# Side-chain substitutions in a nanobody against a bacterial repeat domain-containing protein

The starting design was a nanobody (VHH) of 115 residues, modelled against a bacterial repeat domain-containing protein from unclassified Gemmatimonadota, or possibly one domain of it. All structures and binding outcomes described here were computed, and none was measured. Numbering is sequential along each chain and follows no antibody scheme.

Target sequence: MSFRVSFPVTLVRASDTAAVIQVDGASYRVYRNVLNQGTSHTVSVADTQYTAAGRTRQRFVSWSDGLARTHGFTAGATPDTLIVTLARAHQLSYVATSGGTIAASDTSGSFLAEATPVTLTANDTSSVRAFVSWAGDTVSKSLSITLRMNRPYAVRAVFLAPIAASAVVSEILGGTGLTTQERGDLDQLGNANGRFDLGDFLAWVDATGAPLTAEQRAAVQALRAKGAAR

Starting design: QVQLVESGGGLVQAGGSLRLSCAASGFTTSFQYMAWYRQAPGKEREWVAAIFLNVGRIKYADSVKGRFTISRDNAKNTVYLQMNSLKPEDTAVYYCYVYGDGHYWGQGTQVTVSA

A model of the two together, with the target as the first chain:
Amino acid sequence: MSFRVSFPVTLVRASDTAAVIQVDGASYRVYRNVLNQGTSHTVSVADTQYTAAGRTRQRFVSWSDGLARTHGFTAGATPDTLIVTLARAHQLSYVATSGGTIAASDTSGSFLAEATPVTLTANDTSSVRAFVSWAGDTVSKSLSITLRMNRPYAVRAVFLAPIAASAVVSEILGGTGLTTQERGDLDQLGNANGRFDLGDFLAWVDATGAPLTAEQRAAVQALRAKGAAR
Amino acid sequence: QVQLVESGGGLVQAGGSLRLSCAASGFTTSFQYMAWYRQAPGKEREWVAAIFLNVGRIKYADSVKGRFTISRDNAKNTVYLQMNSLKPEDTAVYYCYVYGDGHYWGQGTQVTVSA
Repeated sequence: MSFRVSFPVTLVRASDTAAVIQVDGASYRVYRNVLNQGTSHTVSVADTQYTAAGRTRQRFVSWSDGLARTHGFTAGATPDTLIVTLARAHQLSYVATSGGTIAASDTSGSFLAEATPVTLTANDTSSVRAFVSWAGDTVSKSLSITLRMNRPYAVRAVFLAPIAASAVVSEILGGTGLTTQERGDLDQLGNANGRFDLGDFLAWVDATGAPLTAEQRAAVQALRAKGAAR
Repeated sequence: QVQLVESGGGLVQAGGSLRLSCAASGFTTSFQYMAWYRQAPGKEREWVAAIFLNVGRIKYADSVKGRFTISRDNAKNTVYLQMNSLKPEDTAVYYCYVYGDGHYWGQGTQVTVSA
């Protein structure tokens, strides 16, 4: 015998490696092995699985060899690479704060196919509150935003009553300037963490262009230097 | 001292026009919201139109939409209400309201629309 025999590395994965596949009953994100020629093996993938902490849905479309979702192969008799194509859909969630509503261009479900364009439009419903900004996974002052569903999105349309700048500054500096409603409203404009903090204050300045006096700016800057909230 | 001075009210025939003005003075801070309200005899005060200065939005009550226009002159801290196609139902005392560091009301100006 004067020839050399080498075995290729068997590679099995999904098109999106956040998803898992099965080889011989065990789960892998990426399977790599050198298999003995002539041995029989099984590949499989769940028809539906969820990635991104449940916010992306993955559904079976096809294997690169064109065979069934669960099928066998013989090492050395089939291609050394098997890639499964999974169709992705991403969760879209949205809520309007008090004072308005949201109209969506696609209301077919909470999961939308990847790359689907969705337009969200904020509509005023109050005489004393006005749209200020989108917040969450997208920040925008435009009444309409278009999301390309290439990832999950959670967004808020924020509507505010006018709030005196002195009241907001008093509150962030440790005083009492805001009502419970106003604190909650500004938190929704900002980071939505359940309390009014510097992040919410800065979001309010950005959204409204509320000018601070030099004295107010210096006081807020001193608070940032001390690590806030104390 | 903060002062709101309203002008432009009067008597007009139905179909006519009036322009109300509200000049604000004595403020040390930027306005956040400027609005017009009205009160007809025997009725509650009702909101008519507003400028949300903090976000640059303008809003109207359904009863005046398309007929009334609110505007402002940034240099003068003055808000206007242009009232076109006036109806007898528009007869009321019109009040200027401004929100900045506090809540401020004008004394009102009478608008009377005769049939």

The nanobody sat across two stretches of the target. At the first, its CDR2 residue Arg57 formed a salt bridge with target Asp124 and lay against Leu143, while Lys59 touched Asp124 and hydrogen-bonded to the backbone of Ser126 and Arg129. Nearby, binder Phe52 covered target Val128, Arg129 and Ala130, binder Val55 met Val132, and framework Trp47 met Ser127.

At the second stretch, binder Tyr33, Phe52 and Tyr99 surrounded the target's loop residue Pro162. Tyr99 and Asp101 of CDR3 hydrogen-bonded to the target's Ala164 backbone and Ser166, respectively, and binder Asn54 reached helical Thr208. Each variant was compared with its parent, the best design at that point.

## K59Y + D101N

K59Y + D101N was predicted to destabilize the complex severely, and no reliable pose emerged. It removed both the binder lysine that held the target's backbone and the charge of the aspartate facing target Ser166. Either loss may have mattered.

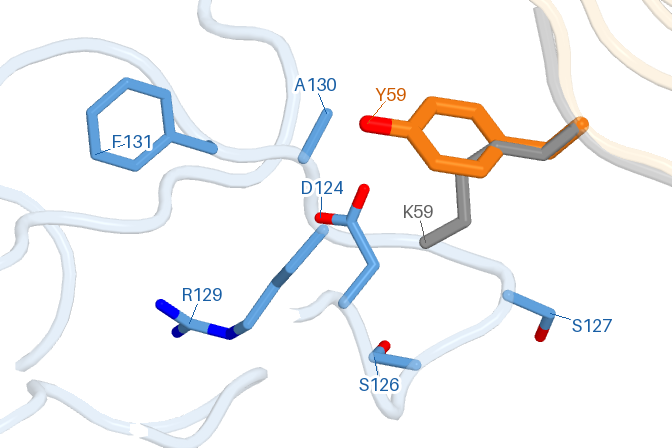
K59Y laid onto the parent's pose near Asp124, Ser126 and Arg129, with the old side chain gray, the new one orange and target residues blue. Here and below, any dashes link polar atoms that lie close in one sampled model; a bond that most other predictions lack is treated as absent in the text.

## Q32L + Y99F

Together, Q32L and Y99F were predicted to stabilize the complex, and this variant became the parent. In CDR1, Gln32 had only grazed the target, whereas leucine packed against its Pro162 and Ala164. Binder Phe99 kept Pro162 but lost the tyrosine's contacts with Ile163 and Ala164. Binder Asp101 released Ser166, and Tyr33 gained a hydrogen bond to the target's Ser127 backbone. Less polar side chains plausibly suited this nonpolar loop, although neither substitution was tested alone.

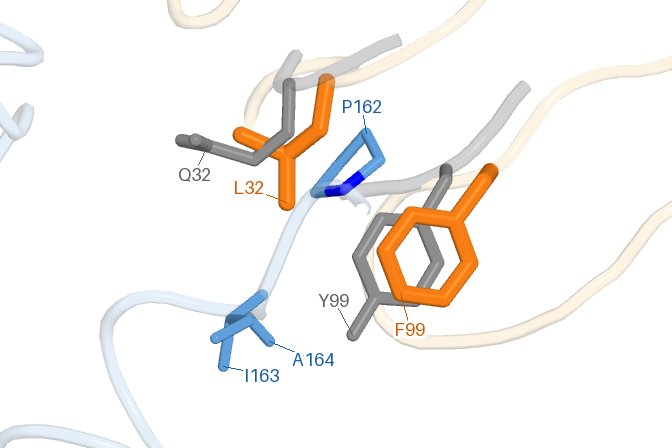
Q32L and Y99F beside target Pro162, Ile163 and Ala164.

## R57W

Strong destabilization was predicted for R57W, which could not be placed with confidence. Tryptophan is bulky and uncharged, so it could not reproduce the arginine's salt bridge with target Asp124, a likely reason for the result.

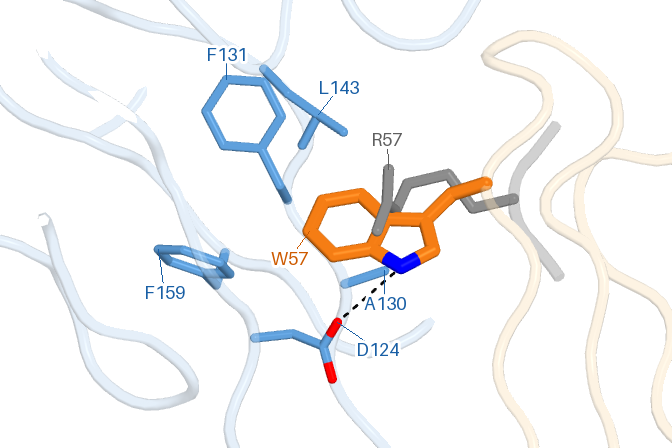
R57W near target Asp124, Phe131 and Leu143.

## S30R + K59R + F99Y

The combination S30R + K59R + F99Y was also predicted to destabilize the complex greatly, leaving the pose uncertain. Binder Ser30 had only brushed target Pro211, and Tyr99 was a return to the starting residue. Arginine preserved the charge at binder position 59 but might have fitted poorly where lysine met target Asp124 and the adjoining backbone. The cause was not isolated.

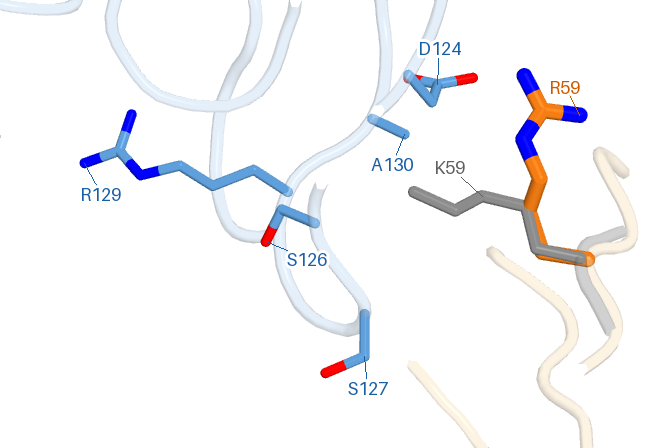
K59R laid onto the parent's pose near target Asp124, Ser126 and Arg129.

## L32P + Y33L + G100I

With L32P + Y33L + G100I, the model predicted heavy destabilization and found no dependable pose. Both replaced CDR1 residues had touched target Pro162, and leucine lacks the hydroxyl with which Tyr33 could bond to the target's backbone. Proline, or a branched side chain in place of CDR3 Gly100, might also have distorted the binder's loops.

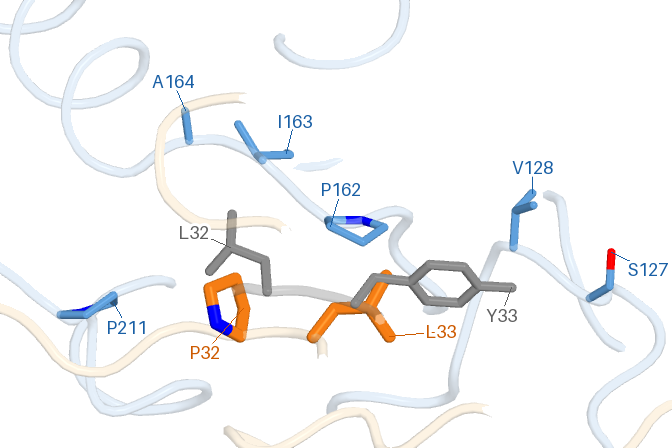
L32P and Y33L near target Ser127, Val128 and Pro162.

## R57Y

R57Y was predicted to destabilize the complex sharply, again without a trustworthy pose. Tyrosine can donate a hydrogen bond but offers target Asp124 no positive charge. Its resemblance to the tryptophan result suggested that an aromatic ring could not replace this arginine.

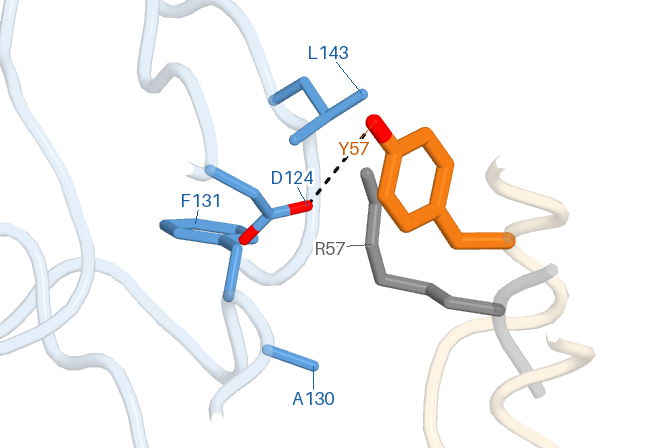
R57Y near target Asp124, Ala130 and Leu143.

## N54F

The CDR2 substitution N54F was predicted to stabilize the complex and was carried forward. In the parent, Asn54 had rested on target Pro162, while phenylalanine extended over Leu160 and Ala161 as well. The ring's broader nonpolar contact apparently outweighed the withdrawal of binder Phe52 from Pro162.

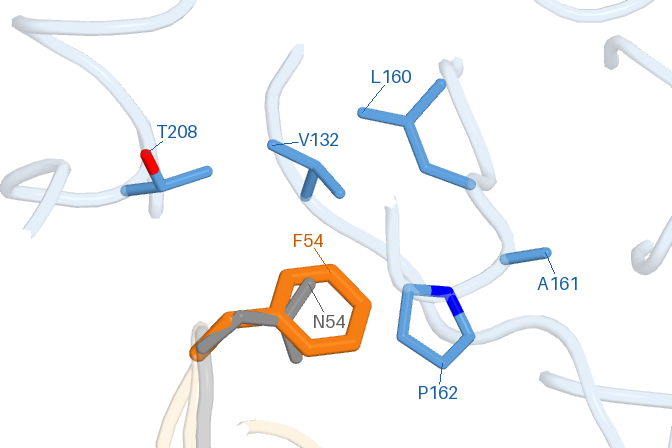
N54F beside target Leu160, Ala161 and Pro162.

## F54V

Relative to this new parent, F54V was predicted to destabilize the complex. Valine left target Leu160, Ala161 and Pro162 for Thr208. Binder Phe52 regained Pro162 and Leu32 packed against Ala164, but this did not compensate, suggesting that nonpolar character alone was insufficient at position 54.

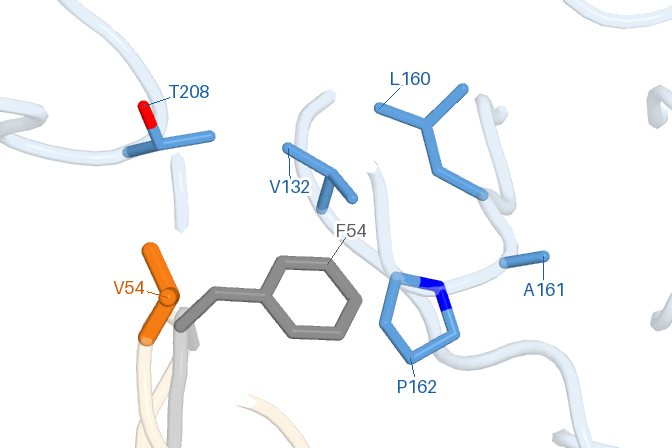
F54V with target Leu160, Ala161, Pro162 and Thr208.

## K59Y

On its own, K59Y gave a predicted destabilization. Tyrosine contacted target Asp124 and Ala130 and bonded to the Phe131 backbone, but the lysine's bonds to Ser126 and Arg129 disappeared. Binder Arg57 also traded its Asp124 salt bridge for backbone bonds to target Phe131 and Lys141. The new bonds seemed a poor exchange for the original charged network.

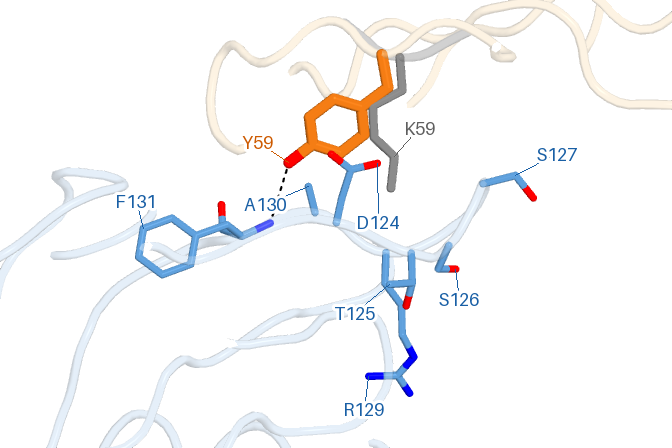
K59Y among target Asp124, Ser126, Arg129, Ala130 and Phe131.

## F54Y + R57T + K59T

F54Y + R57T + K59T was predicted to destabilize the complex profoundly and yielded no credible pose. The short, neutral threonines removed both positive charges facing target Asp124. That loss could account for the outcome, so little was learned about tyrosine at binder position 54.

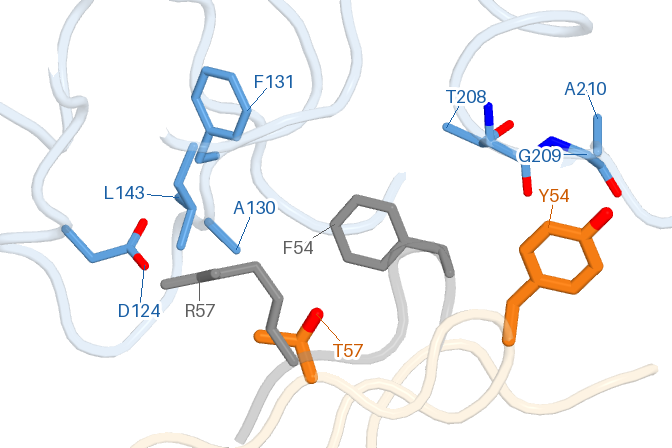
F54Y and R57T laid onto the parent's pose near target Asp124, Leu143 and Thr208.

## F54R

For F54R, the prediction was a large destabilization with an unresolved pose. A charged, flexible side chain was presumably ill suited to the nonpolar surface of target Leu160, Ala161 and Pro162 that the ring had covered.

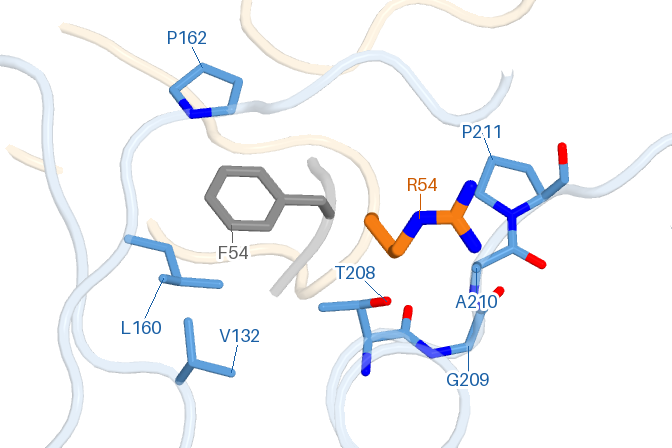
F54R laid onto the parent's pose near target Leu160, Pro162 and Thr208.

## F54I

F54I was predicted to destabilize the complex severely. Like valine, isoleucine abandoned the target's Leu160 to Pro162 patch, settling on Thr208 and Pro211 while binder Phe52 returned to Pro162. A branched side chain seemed unable to reproduce the ring's fit, though the contacts did not explain why isoleucine fared worse than valine.

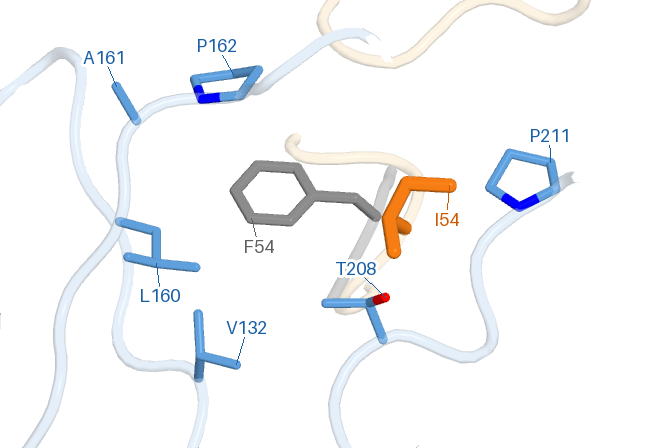
F54I with target Leu160, Pro162, Thr208 and Pro211.

## F54E + R57Y + G100S

Pronounced destabilization was predicted for F54E + R57Y + G100S, whose placement was unreliable. The variant exchanged the ring on the target's nonpolar patch for a carboxylate and repeated R57Y, already unfavorable alone. Any effect of serine in CDR3 was obscured.

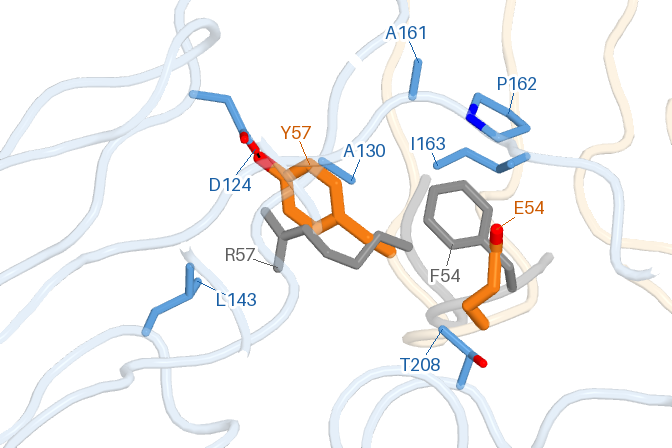
F54E and R57Y near target Asp124, Leu143 and Pro162.

## F52Q + F54N

The pair F52Q + F54N was predicted to destabilize the complex greatly, with no convincing pose. Polar amides replaced both CDR2 rings, which had covered target Val128 to Ala130 and Leu160 to Pro162. Earlier designs had docked with Asn54, so losing Phe52 probably added to the damage.

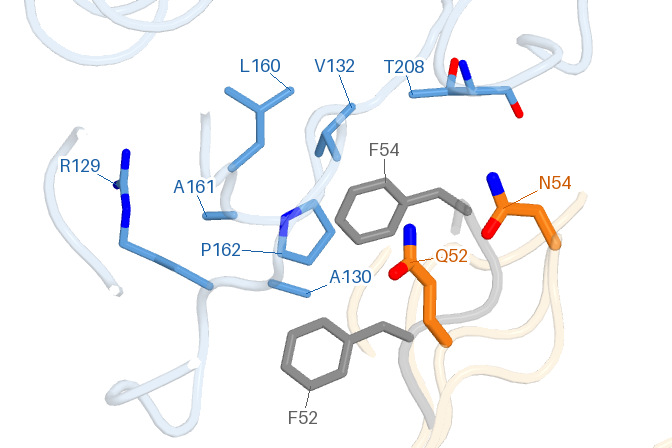
F52Q and F54N laid onto the parent's pose near target Arg129, Ala130, Leu160 and Pro162.

## L32I + F52V

L32I + F52V was predicted to destabilize the complex. Binder Ile32 packed against target Pro162 and Pro211, which Leu32 only skimmed in this parent, and binder Tyr33 and Arg57 gained contacts with Val128 and Phe131, respectively. However, Val52 scarcely reached target Ala130 and lost Val128 and Arg129, making the smaller side chain the likelier cause.

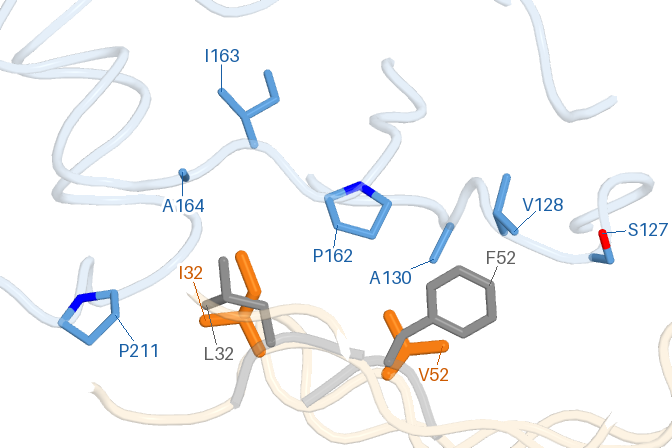
L32I and F52V near target Val128, Ala130, Pro162 and Pro211.

## T29S + M34P + G100A

The substitutions T29S + M34P + G100A were predicted to stabilize the complex, and all were kept in the new parent. Binder positions 29 and 34 in CDR1 made no lasting target contact before or after, and Ala100, like glycine, only grazed target Ala164. Elsewhere, binder Leu32 packed against Pro162 and Tyr33 against Val128. A change in loop conformation may have been responsible, but no single substitution could be credited.

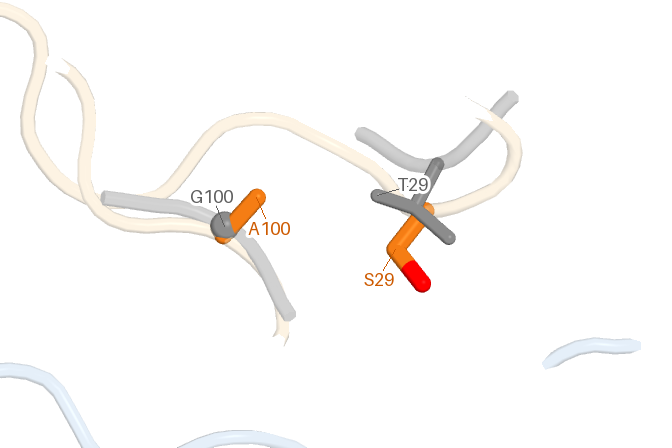
T29S and G100A, with no target residue close enough to be drawn.

## L32E + F54L

A large destabilization was predicted for L32E + F54L. Binder Glu32 exchanged packing on target Pro162 for a hydrogen bond to the Ala165 backbone. Binder Leu54 kept Thr208 and gained Pro211 but lost Leu160, Ala161 and Pro162, as valine and isoleucine had. Both substitutions thus uncovered nonpolar surface, and either could have been costly.

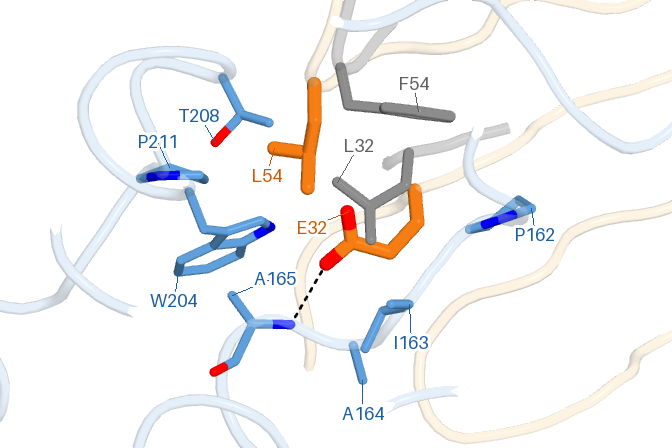
L32E and F54L near target Pro162, Ala165, Thr208 and Pro211.

## The final design and the target's preferences

The best design carried T29S + Q32L + M34P + N54F + Y99F + G100A. Its interface was modelled with confidence, and its complex was predicted to be far more stable than the starting one.

Final design: QVQLVESGGGLVQAGGSLRLSCAASGFTSSFLYPAWYRQAPGKEREWVAAIFLFVGRIKYADSVKGRFTISRDNAKNTVYLQMNSLKPEDTAVYYCYVFADGHYWGQGTQVTVSA

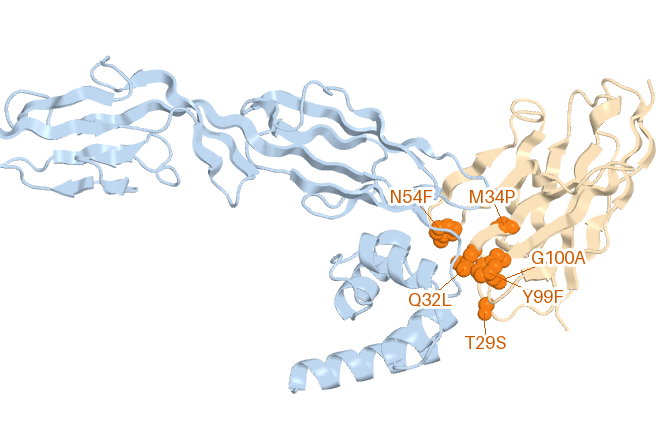
The whole final complex, with the target pale blue, the binder pale orange and side chains that differ from the start as orange spheres.

The predictions favored long, positively charged side chains facing target Asp124. Binder Arg57 and Lys59 both formed salt bridges with it in the final model, while also bonding to the target's backbone. Between the two stretches, a large ring at binder position 52 appeared useful for covering target Val128 to Ala130, supported by Tyr33 at Ser127 and Val128.

Around target Pro162, the predictions favored nonpolar packing. The clearest evidence was for phenylalanine at binder position 54, which spanned target Leu160 to Pro162 and reached Thr208. Binder Leu32 and Phe99 completed this patch, although they were favored only as a pair, just as Ser29, Pro34 and Ala100 were favored only as a group.

The predictions argued against neutral aromatics at binder positions 57 and 59, against aliphatic or charged residues at 54, and, less directly, against shrinking 52. New hydrogen bonds or contacts elsewhere did not make up for disrupting the charged network at target Asp124 or uncovering the patch around Leu160.